# Substitutions in a minibinder against a Blautia DUF961 protein

The target, a DUF961 domain-containing protein from unclassified Blautia: MKASMITSRRYPLEDFFSESVFVLTDITARRHFENGTATDQIDGYTYLATNAGNYRTVQIFVPDQLPVIEPKQLAELQENGENIFVEFISATVGAYYNRRSGLIEDSIRAESVKIVNEK

The starting 69-residue minibinder: GEEEEKELEKIAELFLKSAKKSKKAEILYKLFKIFFKDILKENSDLSEDFIEKMENILKKMKEIVKEKQ

Predicted starting complex, target first:
Amino acid sequence: MKASMITSRRYPLEDFFSESVFVLTDITARRHFENGTATDQIDGYTYLATNAGNYRTVQIFVPDQLPVIEPKQLAELQENGENIFVEFISATVGAYYNRRSGLIEDSIRAESVKIVNEK
Amino acid sequence: GEEEEKELEKIAELFLKSAKKSKKAEILYKLFKIFFKDILKENSDLSEDFIEKMENILKKMKEIVKEKQ
């Protein structure tokens, strides 16, 4: 199968969601790997986020940027029932072939992320 | 060509298989739908049989998305 027919194509996130605002639910560091071993270098952060319009949850990777909020601080706000609203800047959706599972997974990346006020 | 159509059929079946096993079936469905639209725009000589197969896979994926809602 020619994976490049899929993985070379990326589409704007707004083709998948009409609402740009997401509720942030989790942040996970993506460590840089060398020779199968995780290093202390962080490639960026993956955001688990729920769209405010259709309530679908996605994972979005933002490279190189420090987390928009510290994960510990996010957890504390969630314990208090508080929501963090975000928008992703220049986000695109593509497909990724996972050779281990033999399945296609979504690949969503953004250039940056910012906290916004939901009105 | 026929060989290219066969490869696209394999990709489409993989999208369908993946949608059946994923919590994110809707995004996979939308992604394949847009991808197929692009393939149709880029290629004027696709066989009727191939197009019908792709549309059937899209229909099956849409049904999977509805079942998971």
């Amino acid at each position: 199968m020619k994976a490049s027919m899929i993985t070379s194509r990326r589409y704007p996130l707004e083709d998948f969601f009409s609402e740009s605002v997401f509720v942030l639910t989790d942040i996970t560091a993506r460590r840089h790997f060398e020779n199968g071993t995780a290093t202390d270098q962080i490639d960026g952060y993956t955001y688990l986020a729920t769209n405010a319009g259709n309530y679908r949850t996605v994972q979005i990777f933002v490279p190189d940027q420090l987390p928009v909020i510290e994960p510990k601080q996010l957890a504390e706000l969630q314990e208090n029932g508080e929501n963090i609203f975000v928008e992703f800047i220049s986000a695109t959706v593509g497909a990724y072939y996972n050779r281990r599972s033999g399945l296609i997974e979504d690949s969503i990346r953004a250039e940056s992320v910012k906290i916004v006020n939901e009105k | 060509g026929e060989e290219e159509e066969k490869e696209l059929e394999k990709i489409a079946e993989l999208f369908l298989k993946s949608a059946k096993k994923s919590k994110k079936a809707e995004i996979l469905y939308k992604l394949f739908k847009i991808f197929f639209k692009d393939i149709l725009k880029e290629n004027s000589d696709l066989s009727e049989d191939f197009i019908e197969k792709m549309e059937n896979i899209l229909k099956k994926m849409k049904e999977i998305v509805k079942e998971k809602q």

The binder's first helix lies against target Met5, Ile6, Leu103 and Ile104. Its second crosses a hydrophobic patch around target Tyr11 and Phe16, bordered by the charged Arg9, Arg56 and Asp106.

All structures here are computed, so every effect on binding is a prediction rather than a measurement. Each variant is compared with the template, the best design so far.

## E7D and I34H

Is the variant with E7D and I34H predicted to be an improvement or a regression? An improvement. Binder His34 keeps isoleucine's contacts with target Tyr11 and Phe16 and adds Asp15, so a polar ring may suit this partly charged edge. Binder Asp7 only grazes the target, though its share cannot be separated. Both substitutions enter the template.

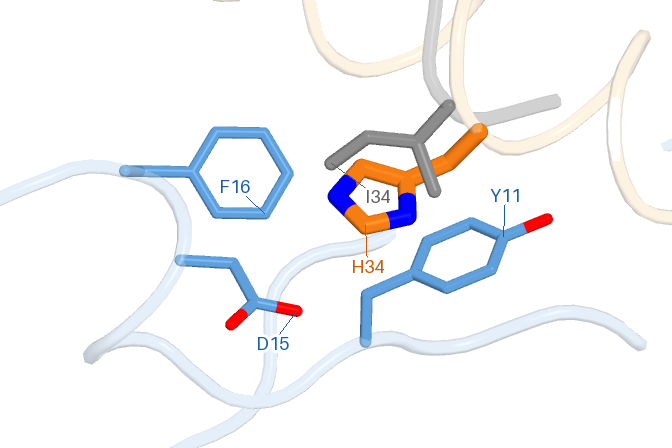
I34H beside target Tyr11, Asp15 and Phe16, with the old side chain gray, the new one orange and target residues blue. In every panel, a dashed line is a polar contact in that particular model; the discussion ignores those that don't recur across predictions.

## E26Y, I27T and D45N

What is the predicted verdict on E26Y, I27T and D45N? No real change. Where glutamate only brushed target Arg56, binder Tyr26 packs against Arg56 and Phe17 and hydrogen-bonds to Asn54 and the Phe16 backbone. Binder Lys30, however, loses its bond to that backbone. Binder Thr27 trades contact with target Phe16 for a hydrogen bond to Asp106, and position 45 stays off the interface. The template stands.

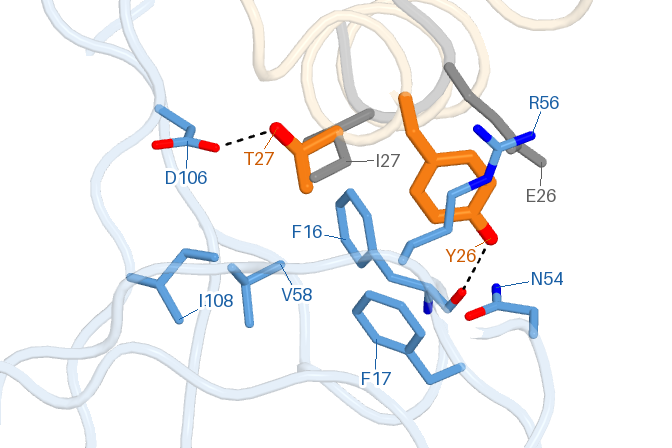
E26Y and I27T among target Phe16, Phe17, Asn54, Arg56 and Asp106.

## L14T and I27V

Would a colleague be right to expect weaker binding from L14T and I27V? No, predicted binding is comparable. Binder Thr14 keeps leucine's contacts with target Tyr97 and Ile104 and adds Met1 and Leu103, while binder Val27 still meets target Phe16 and Asp106. Both positions seem to tolerate smaller side chains, but neither substitution is kept.

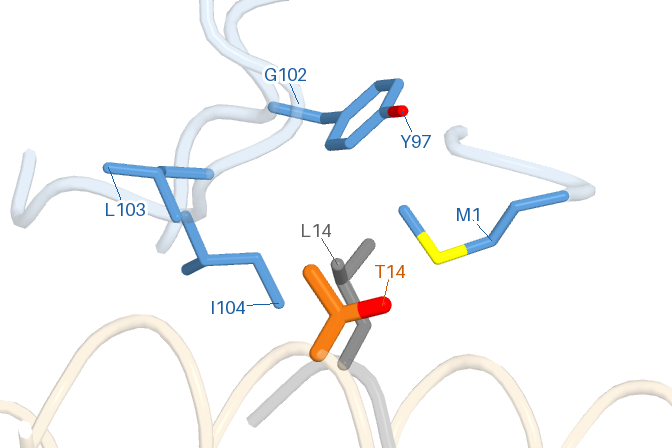
L14T near target Met1, Tyr97, Leu103 and Ile104.

## D7Q and K23E

Do D7Q and K23E make predicted binding better, worse or the same? The same. The longer binder Gln7 rests against target Lys2, which aspartate only skimmed, and the charge reversal at binder position 23 has no steady partner. These peripheral changes leave the template in place.

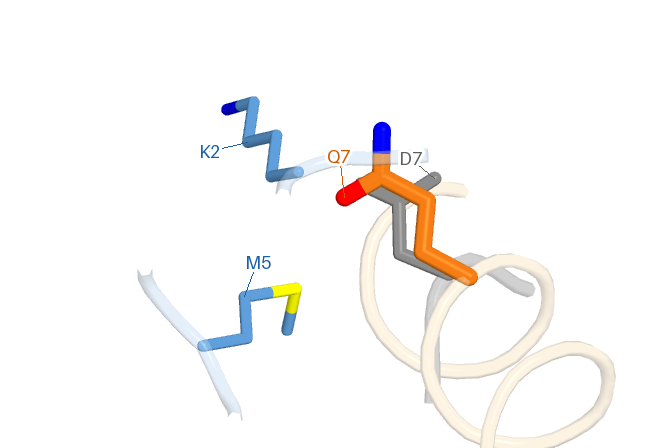
D7Q beside target Lys2 and Met5.

## L8I, K21H and I27Y

Do L8I, K21H and I27Y move predicted binding forward or back? Back. Binder Ile8 and His21 preserve the contacts with target Met5 and Leu103, respectively. Binder Tyr27, though, leaves target Phe16 and Asp106 for Phe17 and Val58. Its ring may be too large for isoleucine's place, although the other substitutions could contribute.

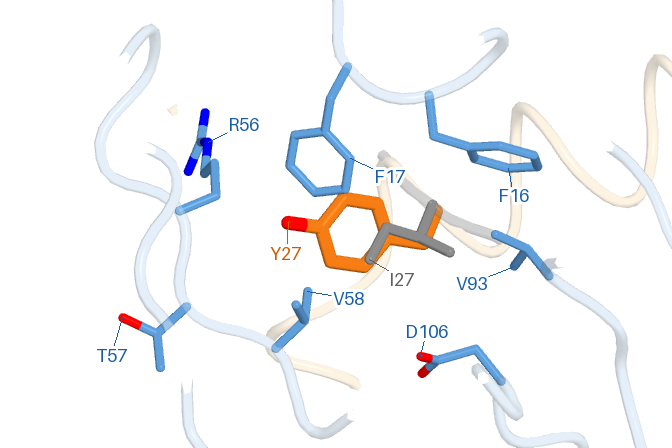
I27Y among target Phe16, Phe17, Val58 and Asp106.

## K17M and S18W

How do the predictions judge K17M with S18W? Very unfavorably, with much weaker binding. Binder Met17 touches target Leu103 as lysine did. Binder Trp18 retains serine's hydrogen bond to the target Ile104 backbone and reaches Glu105, but binder Lys21 loses target Leu103 and binder Leu28 loses target Glu105. The bulky indole plausibly crowds a close approach between helix and strand.

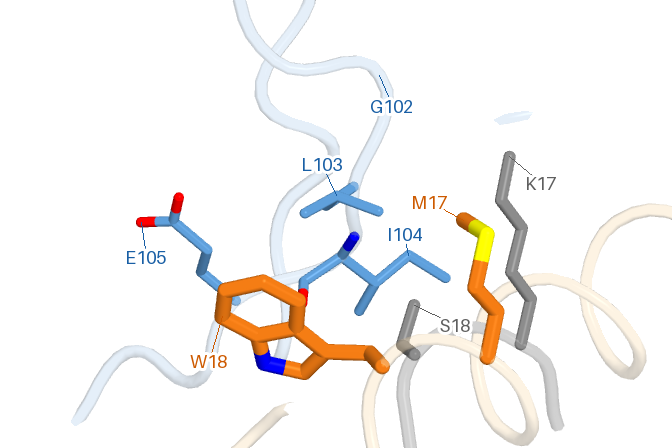
K17M and S18W along target Gly102 to Glu105.

## I11V, S18N and L31M

Should we expect poorer binding from I11V, S18N and L31M? Yes, the prediction is far poorer. Binder Val11 exchanges target Met5 for Met1, and binder Met31 keeps leucine's contacts except target Asp106. Binder Asn18 still bonds to the target Ile104 backbone but no longer packs against that residue, and binder Lys21 and Leu28 lose their contacts with the same strand. Crowding at position 18 would fit again, though no substitution is isolated.

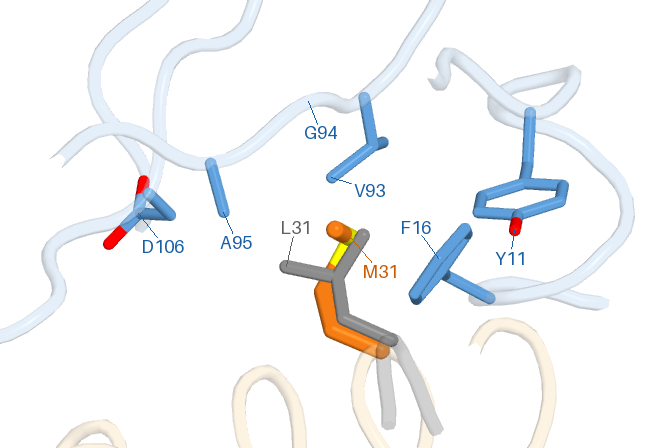
L31M among target Tyr11, Phe16, Val93, Gly94, Ala95 and Asp106.

## L14V, F15L and K24R

Which label suits the prediction for L14V, F15L and K24R: better, worse or tie? Better. Binder Val14 exchanges target Tyr97 for Met1 and Leu103, and binder Leu15 exchanges target Ala95 for Ile6, both keeping Ile104. Binder Arg24 preserves lysine's salt bridge to target Asp106 and adds packing there and on Val58. Binder Ile27 also gains target Phe17 and Val58.

Smaller hydrophobic side chains may let the first helix settle while arginine's broad end group covers more surface. The credit belongs to the set, and all three join the template.

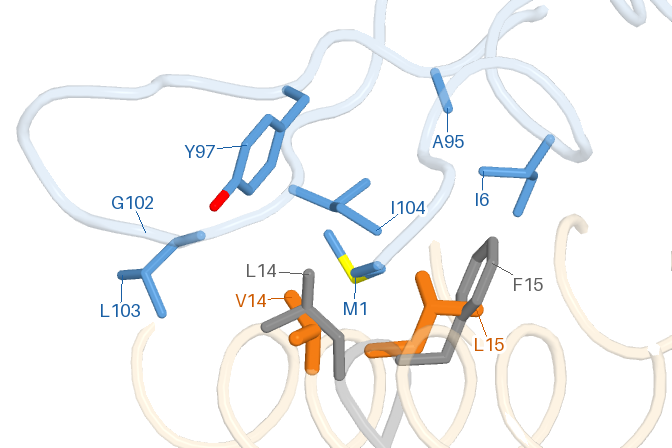
L14V and F15L near target Met1, Ile6, Ala95, Tyr97, Leu103 and Ile104.

## E26Y, K37R and E52S

Are E26Y, K37R and E52S a predicted gain or a loss? Neither; they perform on par. Binder Tyr26 gives up glutamate's salt bridge to target Arg56, packs on Arg56 and Phe17, and bonds to Asn54 and the Phe16 backbone. Binder Lys30 again loses its backbone bond, so the exchange appears even. Binder positions 37 and 52 make no lasting contact, and the template is retained.

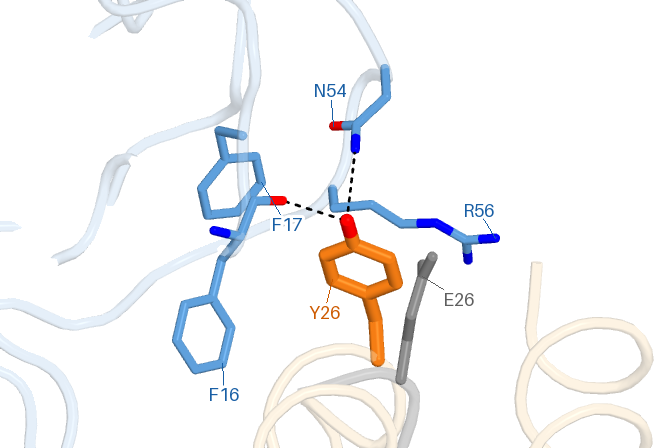
E26Y with target Phe16, Phe17, Asn54 and Arg56.

## I11A and L28D

What is the computed verdict on I11A and L28D? Much weaker binding. Binder Ile11 packed against target Met1, Met5 and Ile6, whereas alanine scarcely reaches the surface. Binder Leu28 lay on target Ile104 and Glu105, whereas aspartate loses both and puts a negative charge near Asp106. Lost hydrophobic packing and charge repulsion probably both count.

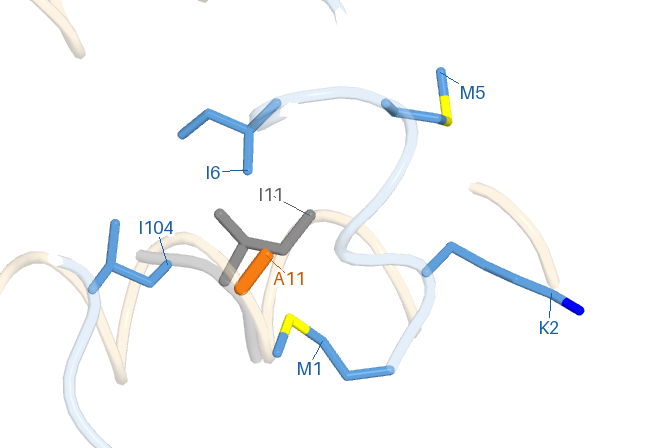
I11A near target Met1, Met5, Ile6 and Ile104.

## S18L, F35Y and I39V

Is it true that S18L, F35Y and I39V are predicted to weaken binding? Yes, greatly. Binder Leu18 still touches target Leu103 and Ile104 but lacks serine's hydrogen bond. Binder Tyr35 keeps phenylalanine's packing on target Met5, Ile6 and Arg9, yet the backbone bond to Tyr11 disappears. Binder Val39 loses a faint touch on target Arg9.

Since the Trp18 and Asn18 variants keep their hydrogen bond and also fare badly, size at position 18 is the likelier common thread.

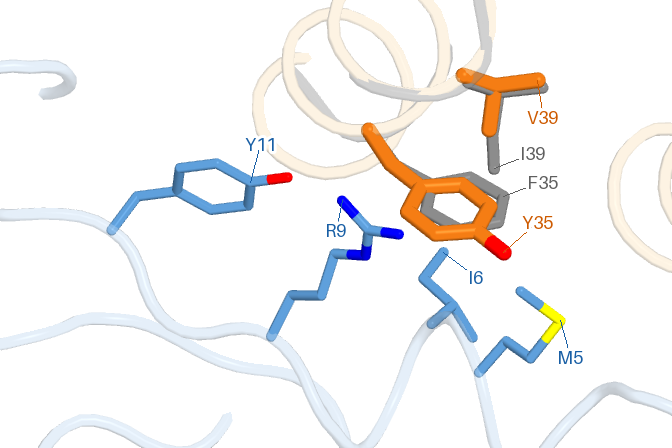
F35Y and I39V beside target Met5, Ile6, Arg9 and Tyr11.

## E26T and D38Y

Better, worse or tie: where do the predictions put E26T with D38Y? Worse. Binder Thr26 replaces the salt bridge to target Arg56 with a hydrogen bond and packing. Binder Asp38 paired with target Arg9 and hydrogen-bonded to Tyr11, but tyrosine only leans on Arg9, and binder Glu42 loses its salt bridge to that arginine too. Position 26 has shed its charge before without cost, which points toward the disrupted Arg9 network.

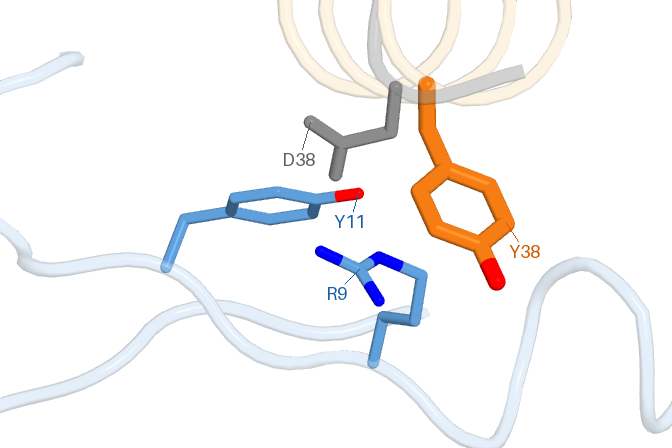
D38Y beside target Arg9 and Tyr11.

## E26Y and I27T

Do E26Y and I27T together improve predicted binding or set it back? Neither. Binder Tyr26 again trades the salt bridge for packing and hydrogen bonds around target Phe16, Phe17, Asn54 and Arg56. Binder Thr27 holds target Phe16 and Asp106 but drops Phe17 and Val58, while binder Arg24 gains target Thr57 and Gln59. The contacts seem merely redistributed, and the template stays.

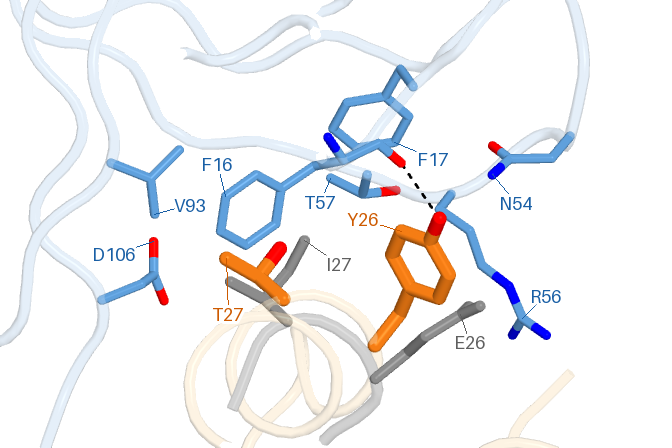
E26Y and I27T near target Phe16, Phe17, Asn54, Arg56, Thr57 and Asp106.

## E26G, I39L and Q69F

What do the predictions make of E26G, I39L and Q69F? Binding is far weaker. Target Arg56 loses its salt bridge to binder position 26, and binder Phe69 hardly touches it where glutamine packed. Binder Leu39 loses a marginal contact with target Arg9. Unlike tyrosine, glycine offers no replacement contacts and may destabilize the helix. The first helix also loses contacts with target Met1 and Met5, which these local changes do not readily explain.

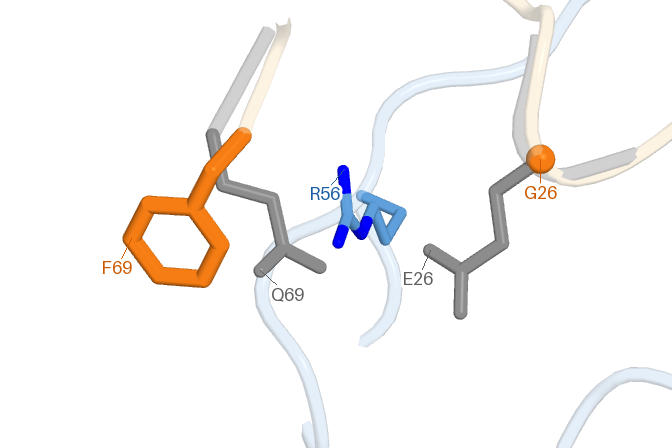
E26G and Q69F around target Arg56.

## L8A and K37R

Would you agree with a colleague who expects L8A and K37R to bind more poorly? No, modeled binding is similar. Binder Ala8 loses most of leucine's contact with target Met5, but binder Glu4, Asp7 and Ile39 now pack there, perhaps compensating. Binder Arg37 just grazes target Tyr11, where lysine had no steady contact. Neither substitution is adopted.

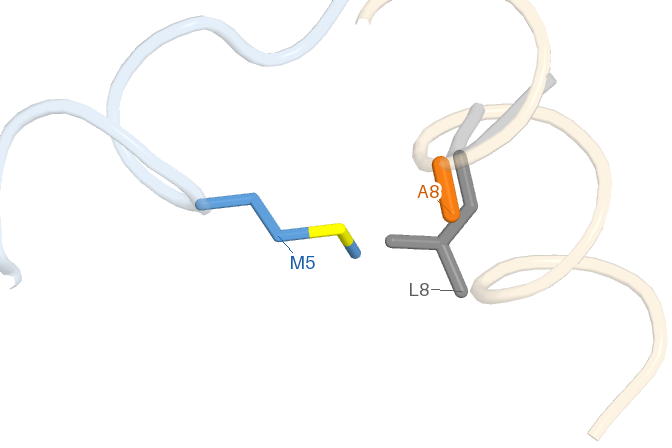
L8A beside target Met5.

## E4L, E26Y and I27T

How would you tag the prediction for E4L, E26Y and I27T? A tie. Binder Leu4 only skims target Met5, as glutamate did. Binder Tyr26 swaps its salt bridge for packing on target Phe17 and Arg56 and a bond to the Phe16 backbone, while binder Thr27 again gives up target Phe17 and Val58. Added hydrophobicity at the fringe brings no evident benefit, so the template holds.

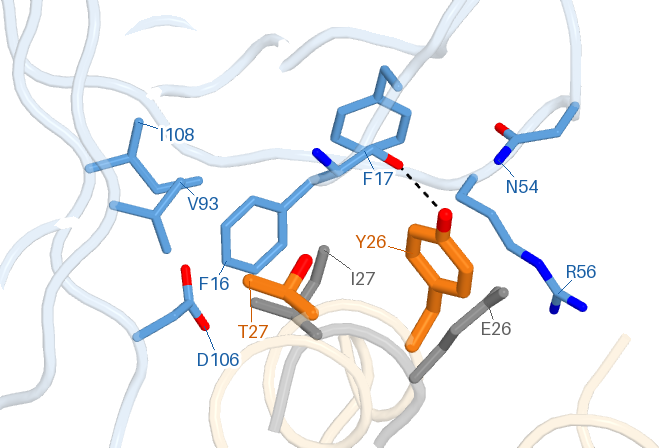
E26Y and I27T with target Phe16, Phe17, Asn54, Arg56 and Asp106.

## The resulting design

The best design overall: GEEEEKDLEKIAEVLLKSAKKSKRAEILYKLFKHFFKDILKENSDLSEDFIEKMENILKKMKEIVKEKQ

It carries E7D, L14V, F15L, K24R and I34H, and is predicted to bind far better than the start, with a confidently modeled interface.

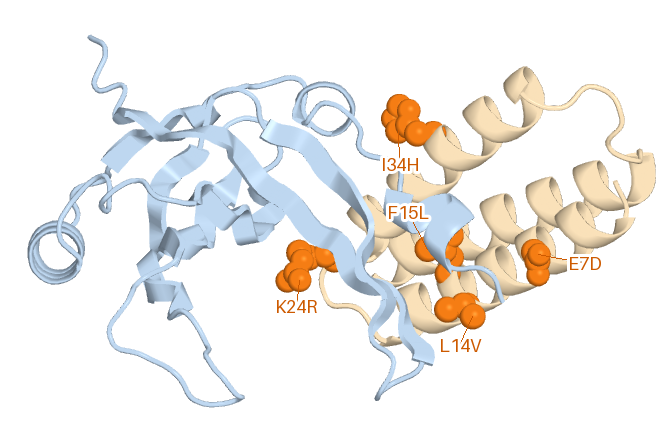
The final complex, with the target pale blue, the binder pale orange and side chains that differ from the start as orange spheres.

## What this target wants from a binder

The predictions favor a hydrophobic core of moderate bulk, though each position's role is inferred from grouped substitutions. Binder Ile11, Val14 and Leu15 together cover target Met1, Met5, Ile6, Leu103 and Ile104. Binder Leu28 rests on target Ile104, while binder Ile27, Leu31 and Phe35 span the surface from target Phe16 to Ile6. Binder position 18 appears to need a small side chain, with serine bonding to the target Ile104 backbone.

Around that core, the predictions favor complementary polar groups: binder Arg24 against target Asp106, binder Asp38 and Glu42 against target Arg9, and binder His34 beside target Asp15. Binder position 26 accepts glutamate or tyrosine against target Arg56, while positions 4, 8, 23, 37, 45 and 52 tolerate the changes tried.

On the binder, the predictions argue against larger residues at 18, trimming Ile11, an acid at 28, glycine at 26, and tyrosine at 27 or 38. An added contact offers little when it costs a neighbor its own.